The target was a beta-hydroxyacyl-ACP dehydratase from Streptomyces: MSTATEVGTRAEVPHGFDRLVELVPGERAVAVRNIPATLPVFDHHFPRHPILPGVLLLESMADLAKAVAGGDPAGWRLASVRGVRWKHFVAPGDQVEITVEVTARTQQTTDVRTTARVEGRVVAAARLLTLVSADEPREGTA

The starting design was an 83-residue minibinder: GNPFFYFFFELMENEEITEEAFRKLLRLYRKIARARKKLRTSKDREELEKELKRLKKELVRVFRKFFPGFKDFENFEDFVFYF

A model of the two together, with the target as the first chain:
């Protein structure tokens, strides 16, 4: 079985991912991130029980959502995530498949549902991840 | 699975992760990772261990600010690092 890095999916792979499986702009995307054992976070999180921090998985979800939202990814920023579920730990050697599906869109926002899977099993999900145009003022930054 | 693990997940499901929370937590996790990497190879271990202690305390403080429902949870400080 060929990996995404060999043929056809190398072009336009979103930042932070190793393989793009599907991209329907404005609608959905599926991409794979390999979790190598050499990631520095595993040296201390945790020495005998390495686990990918959930915030890094959320970052990957947000990055794929920006790719689905379109345009320059820097034109979007994460506004919030709601309904997050952490069902299983993600460990070194895992291939994490992230699915993002757009559920609503305005001129200033893109709402998505996200799911992360390892070997077909859901390991994390977010019911609502909201991107906002980077031109919008941050709430509470005065 | 682990019953404690599912209890943690149910608490997180009822919380909103704001941009401020996400940005602060991500920045702190990255600072901790960099400091621990330096600690593996540095001769200045005392200063780096002091910095790590400070960063871990800040991580717990930020987590408690944004997720107050966890405040009395047994082993809370250990579980902050799973997030």
């Amino acid at each position: 079985m060929s990996t995404a890095t060999e043929v056809g999916t190398r072009a336009e792979v979103p930042h932070g991912f190793d393989r793009l499986v599907e991209l329907v702009p404005g609608e959905r995307a599926v991409a794979v991130r390999n979790i190598p054992a050499t990631l520095p976070v595993f040296d201390h999180h945790f020495p005998r029980h390495p686990i990918l921090p959930g915030v890094l998985l959320l970052e990957s979800m947000a990055d794929l959502a920006k790719a689905v939202a379109g345009g320059d990814p820097a034109g979007w920023r994460l506004a919030s995530v709601r309904g997050v579920r952490w069902k299983h730990f993600v460990a070194p050697g895992d291939q994490v498949e992230i699915t993002v599906e757009v559920t609503a869109r305005t001129q200033q926002t893109t709402d998505v549902r996200t799911t992360a899977r390892v070997e077909g099993r859901v390991v994390a999900a977010a019911r609502l991840l909201t991107l906002v145009s980077a031109d919008e003022p941050r709430e509470g930054t005065a | 699975g682990n019953p404690f693990f599912y209890f943690f997940f149910e608490l997180m499901e009822n919380e909103e992760i704001t941009e401020e929370a996400f940005r602060k937590l991500l920045r702190l996790y990255r600072k901790i990772a960099r400091a621990r990497k330096k600690l593996r190879t540095s001769k200045d271990r005392e200063e780096l261990e002091k910095e790590l202690k400070r960063l871990k305390k800040e991580l717990v403080r930020v987590f408690r600010k944004f997720f107050p429902g966890f405040k009395d949870f047994e082993n809370f400080e250990d579980f902050v690092f799973y997030f």

The target's site combined a largely hydrophobic patch (P53, V55, L58), strands spanning R77 to W86, and loops bearing F46 and F89. Charged residues, including D43, E59, R77 and R138, bordered it. The binder approached through its first, second and fifth helices and adjoining loops. All structures and binding outcomes here were computed, and none were measured.

Each variant was made from, and compared with, the best design so far, called the parent. Edits always refer to the binder.

## Variant 1: Y6E/F8V/E19D

Binder Y6 grazed target K87 and H88, while F8 made no steady contact. E19 formed salt bridges with target R77 and R138 and a backbone hydrogen bond with A79. Predicted engagement waned sharply, and no reliable pose emerged. The shorter aspartate may have fallen short of the arginines, although the other edits could also have been responsible.

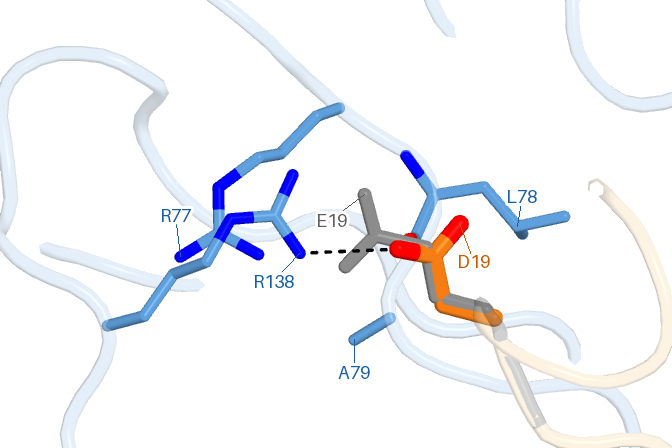
E19D beside target R77, L78, A79 and R138, with the old side chain gray, the new one orange and target residues blue. Each close-up shows one of several predicted models, with close polar atoms joined by dashes; the text goes by what most predictions agree on, which may be fewer bonds.

## Variant 2: F22L/L25N

In helix 2, F22 rested against target V55, L58, E59 and L78, and L25 brushed V55. The predicted effect on binding was strongly detrimental. The complex could not be placed with confidence, perhaps because a smaller and a more polar side chain covered this hydrophobic patch poorly.

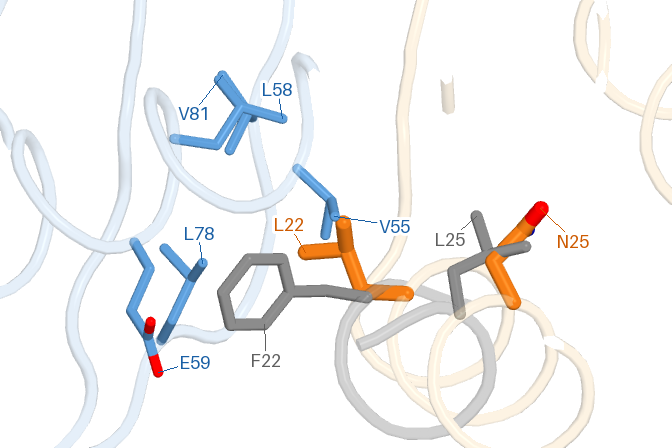
F22L/L25N near target V55, L58, E59, L78 and V81.

## Variant 3: R30H

Binder R30 formed a salt bridge with target E59. The variant was predicted to bind about as well as the parent, which was retained. H30 only grazed target L56, suggesting that the bridge contributed little.

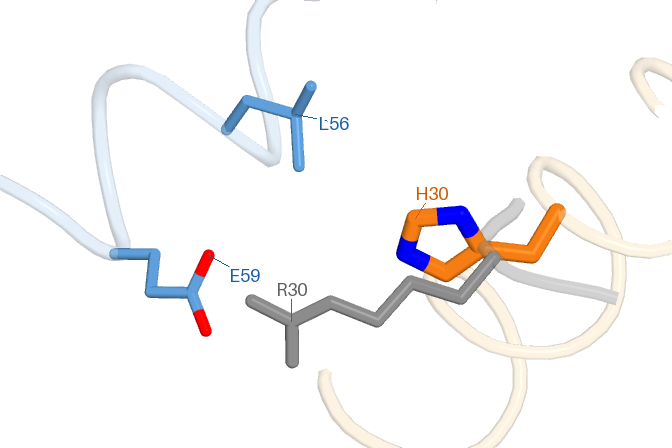
R30H with target L56 and E59.

## Variant 4: E19N/F81S

E19 paired with the target's arginines, while F81 in helix 5 lay against target F46 and hydrogen-bonded through its backbone to H45. Predicted affinity decreased, with no dependable pose. Losing the charge, the ring or both could have explained this.

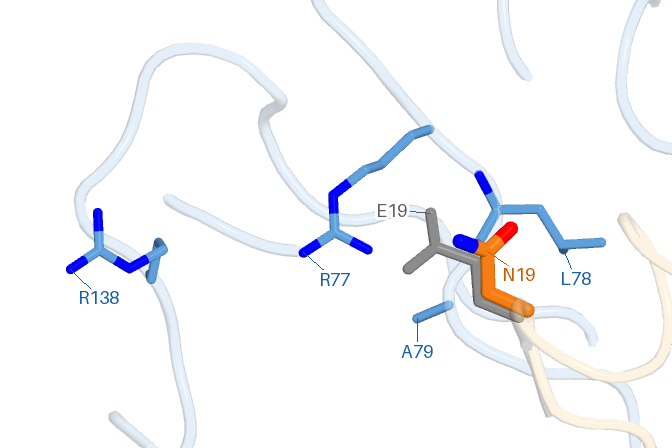
E19N with target R77, L78, A79 and R138.

## Variant 5: F22R/Y82Q

F22 covered the hydrophobic patch, and Y82 nestled against target F46, I51 and F89. Modelled engagement fell steeply, leaving no trustworthy pose. Charged and polar replacements probably suited these nonpolar surfaces badly.

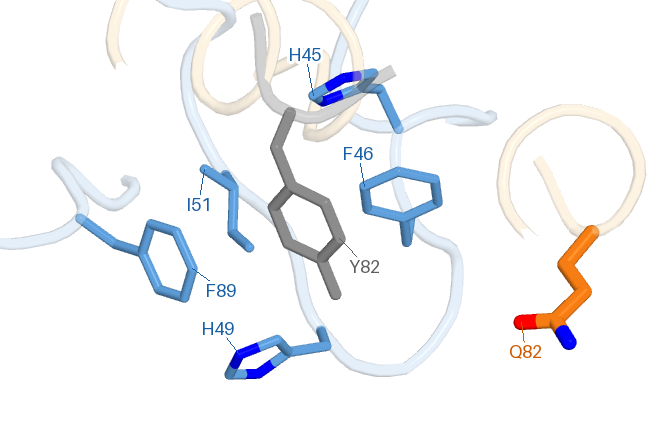
Y82Q, laid onto the parent's pose, with target H45, F46, H49, I51 and F89.

## Variant 6: R40M/F83W

Binder R40 formed a salt bridge with target D43. The terminal F83 touched target W86 and made backbone hydrogen bonds with G54 and V55. The predicted effect was roughly neutral, and the parent stayed. The pose shifted, with W83 meeting target F46 and R48 and M40 making no steady contact. New packing may have offset the losses.

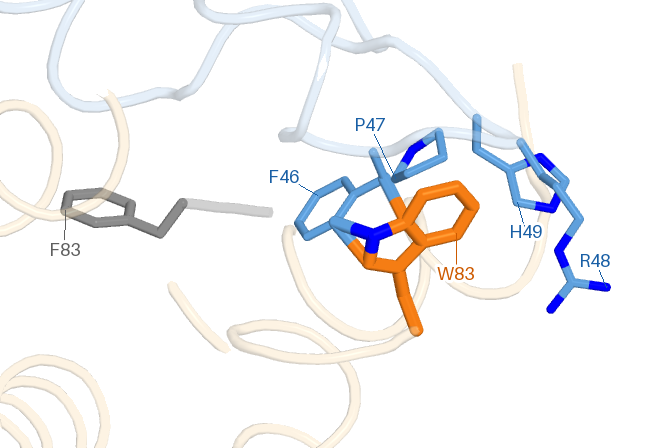
F83W with target F46, P47, R48 and H49, the old binder laid onto the new pose.

## Variant 7: K24E

K24, in helix 2, had no steady contact with the target. The variant was the stronger predicted binder and became the parent. E24 also stayed clear, and binder E13 lost a backbone hydrogen bond to target V84, so the contacts did not explain the gain.

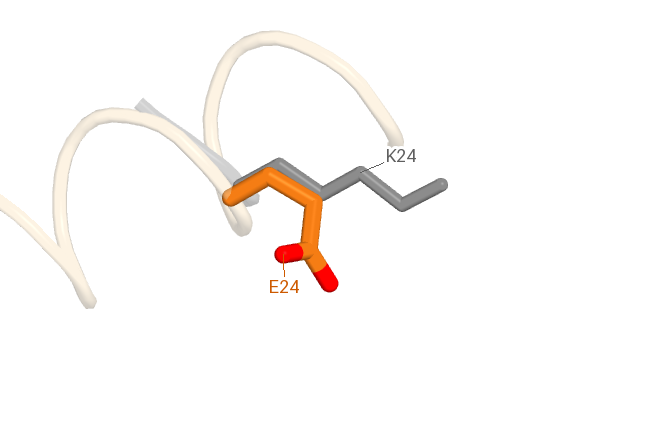
K24E, with no target residue close enough to draw.

## Variant 8: A35V/K37L

Further along helix 2, A35 had no steady partner and K37 skimmed target P40. Predicted affinity increased, and both edits were kept. V35 remained off the interface, but L37 and binder R36 now packed against P40, and R36 hydrogen-bonded to the target's D43 backbone. Better nonpolar cover for the proline was a plausible cause, though neither edit was tested alone.

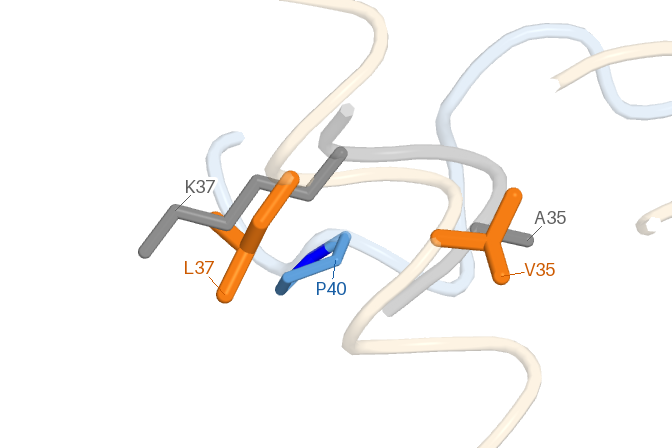
A35V/K37L near target P40.

## Variant 9: F83L

In this parent, F83 lay against target L58 and W86. Predicted engagement weakened greatly. L83 still touched W86 but not L58, and it took a backbone hydrogen bond to target G54 that binder Y82 lost. Leucine was probably too small to span the space the ring had filled.

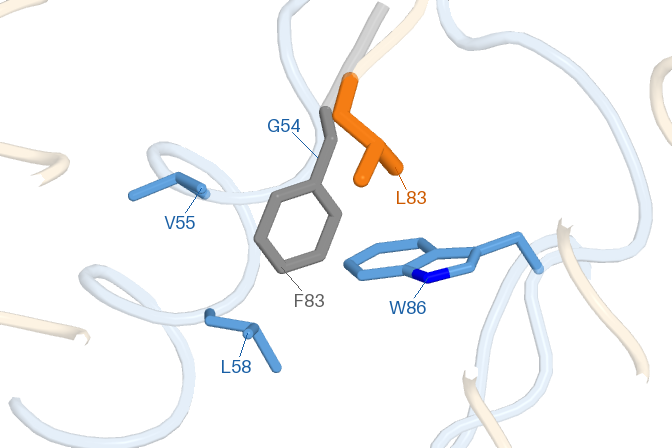
F83L among target G54, V55, L58 and W86.

## Variant 10: I17F/A33Y/R36Y

Loop residue I17 made a backbone hydrogen bond with target V81, and A33 grazed P40. R36 packed against target P40, V41 and D43, hydrogen-bonding to the backbone of the last two. The computed effect was highly unfavorable. F17 reached target L58 and V84, and both tyrosines met P40 and V41, but R36's hydrogen bonds vanished and binder F83 left L58. The added rings may have crowded the interface.

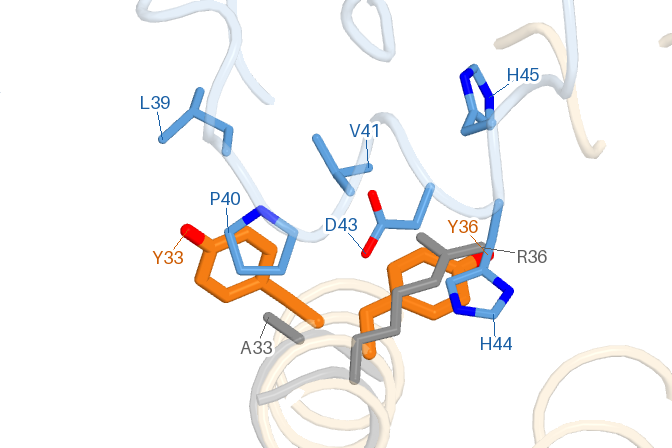
A33Y/R36Y with target L39, P40, V41, D43, H44 and H45.

## Variant 11: Y29T/F81P

Y29 sat against target P53 and V55, while F81 by now only brushed H45 and P53. This variant was predicted to bind more strongly and replaced the parent. T29 kept both of tyrosine's partners and added target L56, whereas P81 just skimmed P53. The compact threonine may have fitted more closely, though proline could also have helped by restraining the backbone.

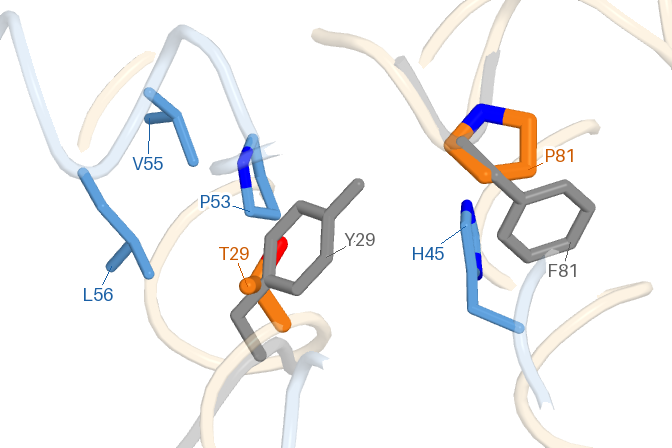
Y29T/F81P with target H45, P53, V55 and L56.

## Variant 12: E19Q/L26I/Y82L

E19 held its salt bridges, L26 touched target V55 and E59, and Y82 contacted target I51 and the G54 backbone. Predicted affinity dropped sharply. I26 and L82 preserved their predecessors' contacts, but Q19 lost target R77 and R138. Since glutamine has glutamate's length without its charge, the missing charge was the likeliest cause, consistent with variant 4 but again not isolated.

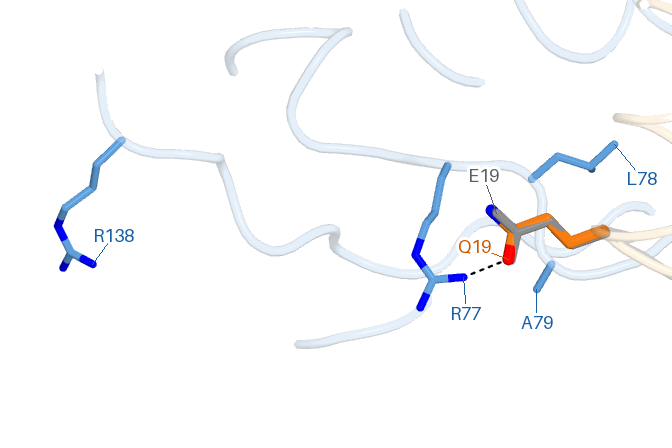
E19Q with target R77, L78, A79 and R138.

## Variant 13: F5L

F5, in helix 1, leaned on target F89. Modelled engagement intensified, and the edit was carried forward. L5 kept that contact, and the distant binder R40 gained packing against target P40. A smaller side chain may have let the binder settle better, but the contacts gave no clear reason.

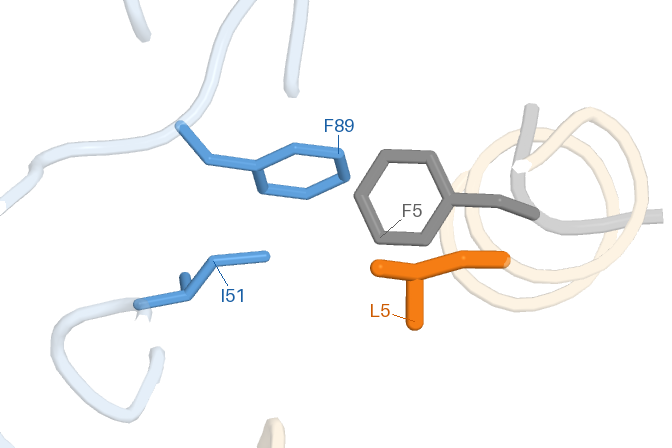
F5L near target I51 and F89.

## Variant 14: L26F/L37Y

Here L26 touched target E59, and L37 covered P40. The predicted effect was severely detrimental. Both rings retained those partners and F26 added target L56, while binder R30 lost its bridge to E59. That bridge had seemed dispensable in variant 3, so excess bulk was the more plausible explanation.

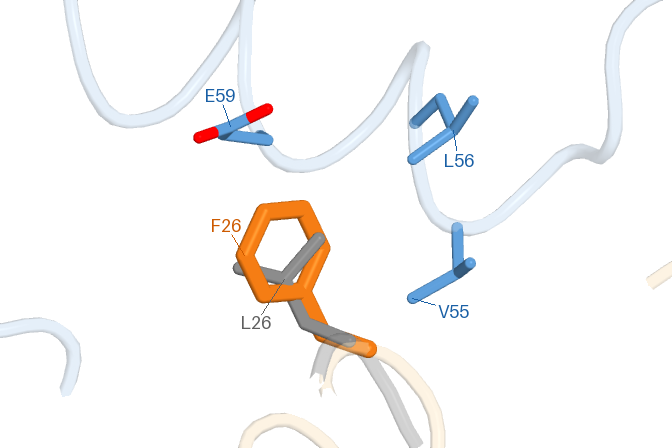
L26F with target V55, L56 and E59.

## Variant 15: F9R/P81A

F9 packed against target W86 and F89, and P81 lightly touched P53. The variant was the weaker predicted binder. R9 only grazed W86, binder Y6 lost target F89, and A81 remained marginal. Disrupted aromatic packing along helix 1 was the likelier cause, though losing the proline may have contributed.

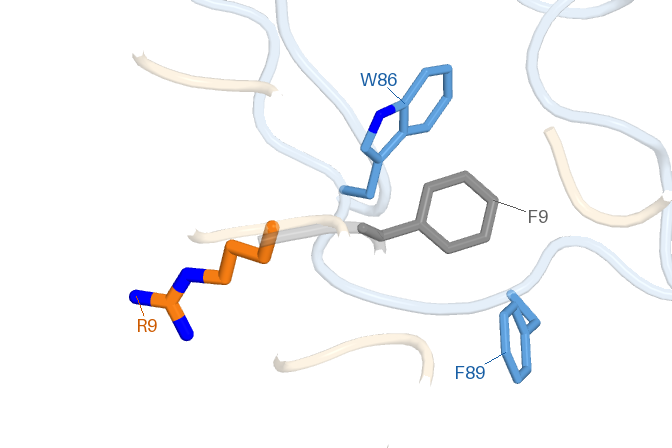
F9R with target W86 and F89.

## Variant 16: F83L

This edit recurred on a newer parent, where F83 contacted target L58 and W86 and made backbone hydrogen bonds with G54 and V55. Predicted affinity decreased. L83 kept only the bond to V55, again suggesting that leucine could not fill the ring's place.

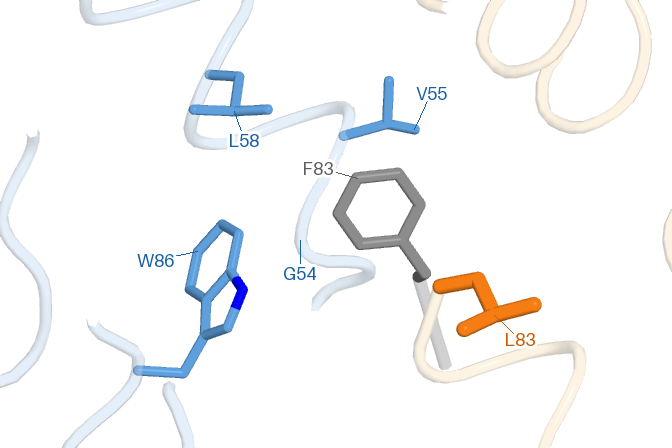
F83L in the newer parent, with target G54, V55, L58 and W86.

## Variant 17: N2M/R36M/R64I

Neither N2 in helix 1 nor R64 in helix 3 made steady contact. R36 lay against target P40 and D43 and hydrogen-bonded to the V41 backbone. Predicted engagement strengthened, and all three edits were kept. M2 reached target H49 and F89, M36 packed against P40, D43 and H44, and I64 stayed off the interface. The flexible methionines may have added useful nonpolar contact, though no edit could be credited individually.

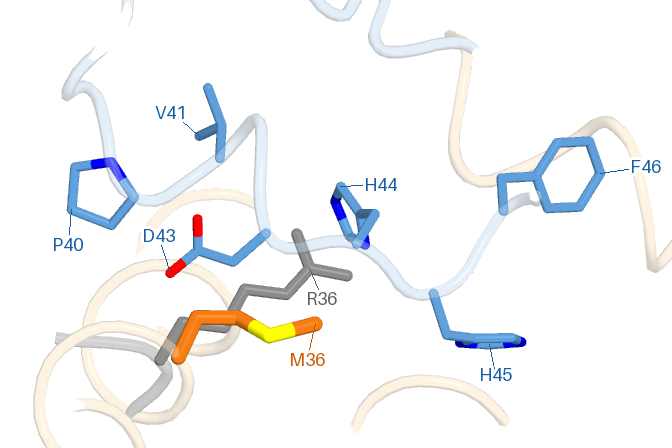
R36M with target P40, V41, D43, H44, H45 and F46.

## What the predictions favored

Variant 17 was the best design, with a confidently modelled interface and far stronger predicted binding than the start. It carried N2M/F5L/K24E/Y29T/A35V/R36M/K37L/R64I/F81P: GMPFLYFFFELMENEEITEEAFRELLRLTRKIARVMLKLRTSKDREELEKELKRLKKELVRVFIKFFPGFKDFENFEDFVPYF

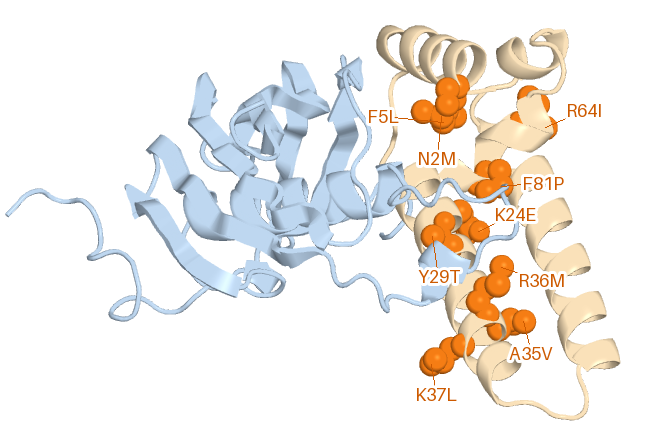
The final complex, with the target pale blue, the binder pale orange and side chains that differ from the start as orange spheres.

The predictions favored a hydrophobic center: binder F22 against target V55, L58 and L78, F83 against L58 and W86, F9 against W86 and F89, and Y82 against F46 and I51. The case for a ring was clearest at binder position 83, where edits to leucine were tested alone. The best-supported charge was binder E19, facing target R77 and R138, although it was never changed in isolation. Binder R30's salt bridge appeared optional.

Around this center, the predictions preferred modest or flexible side chains: binder M2 and L5 by target F89, L26 and T29 by V55, and M36 and L37 by P40. They argued against shortening or neutralizing binder E19, putting polar groups in place of the central rings, and adding bulky aromatics at binder positions 17, 26, 33, 36 and 37, although those warnings all came from combined edits.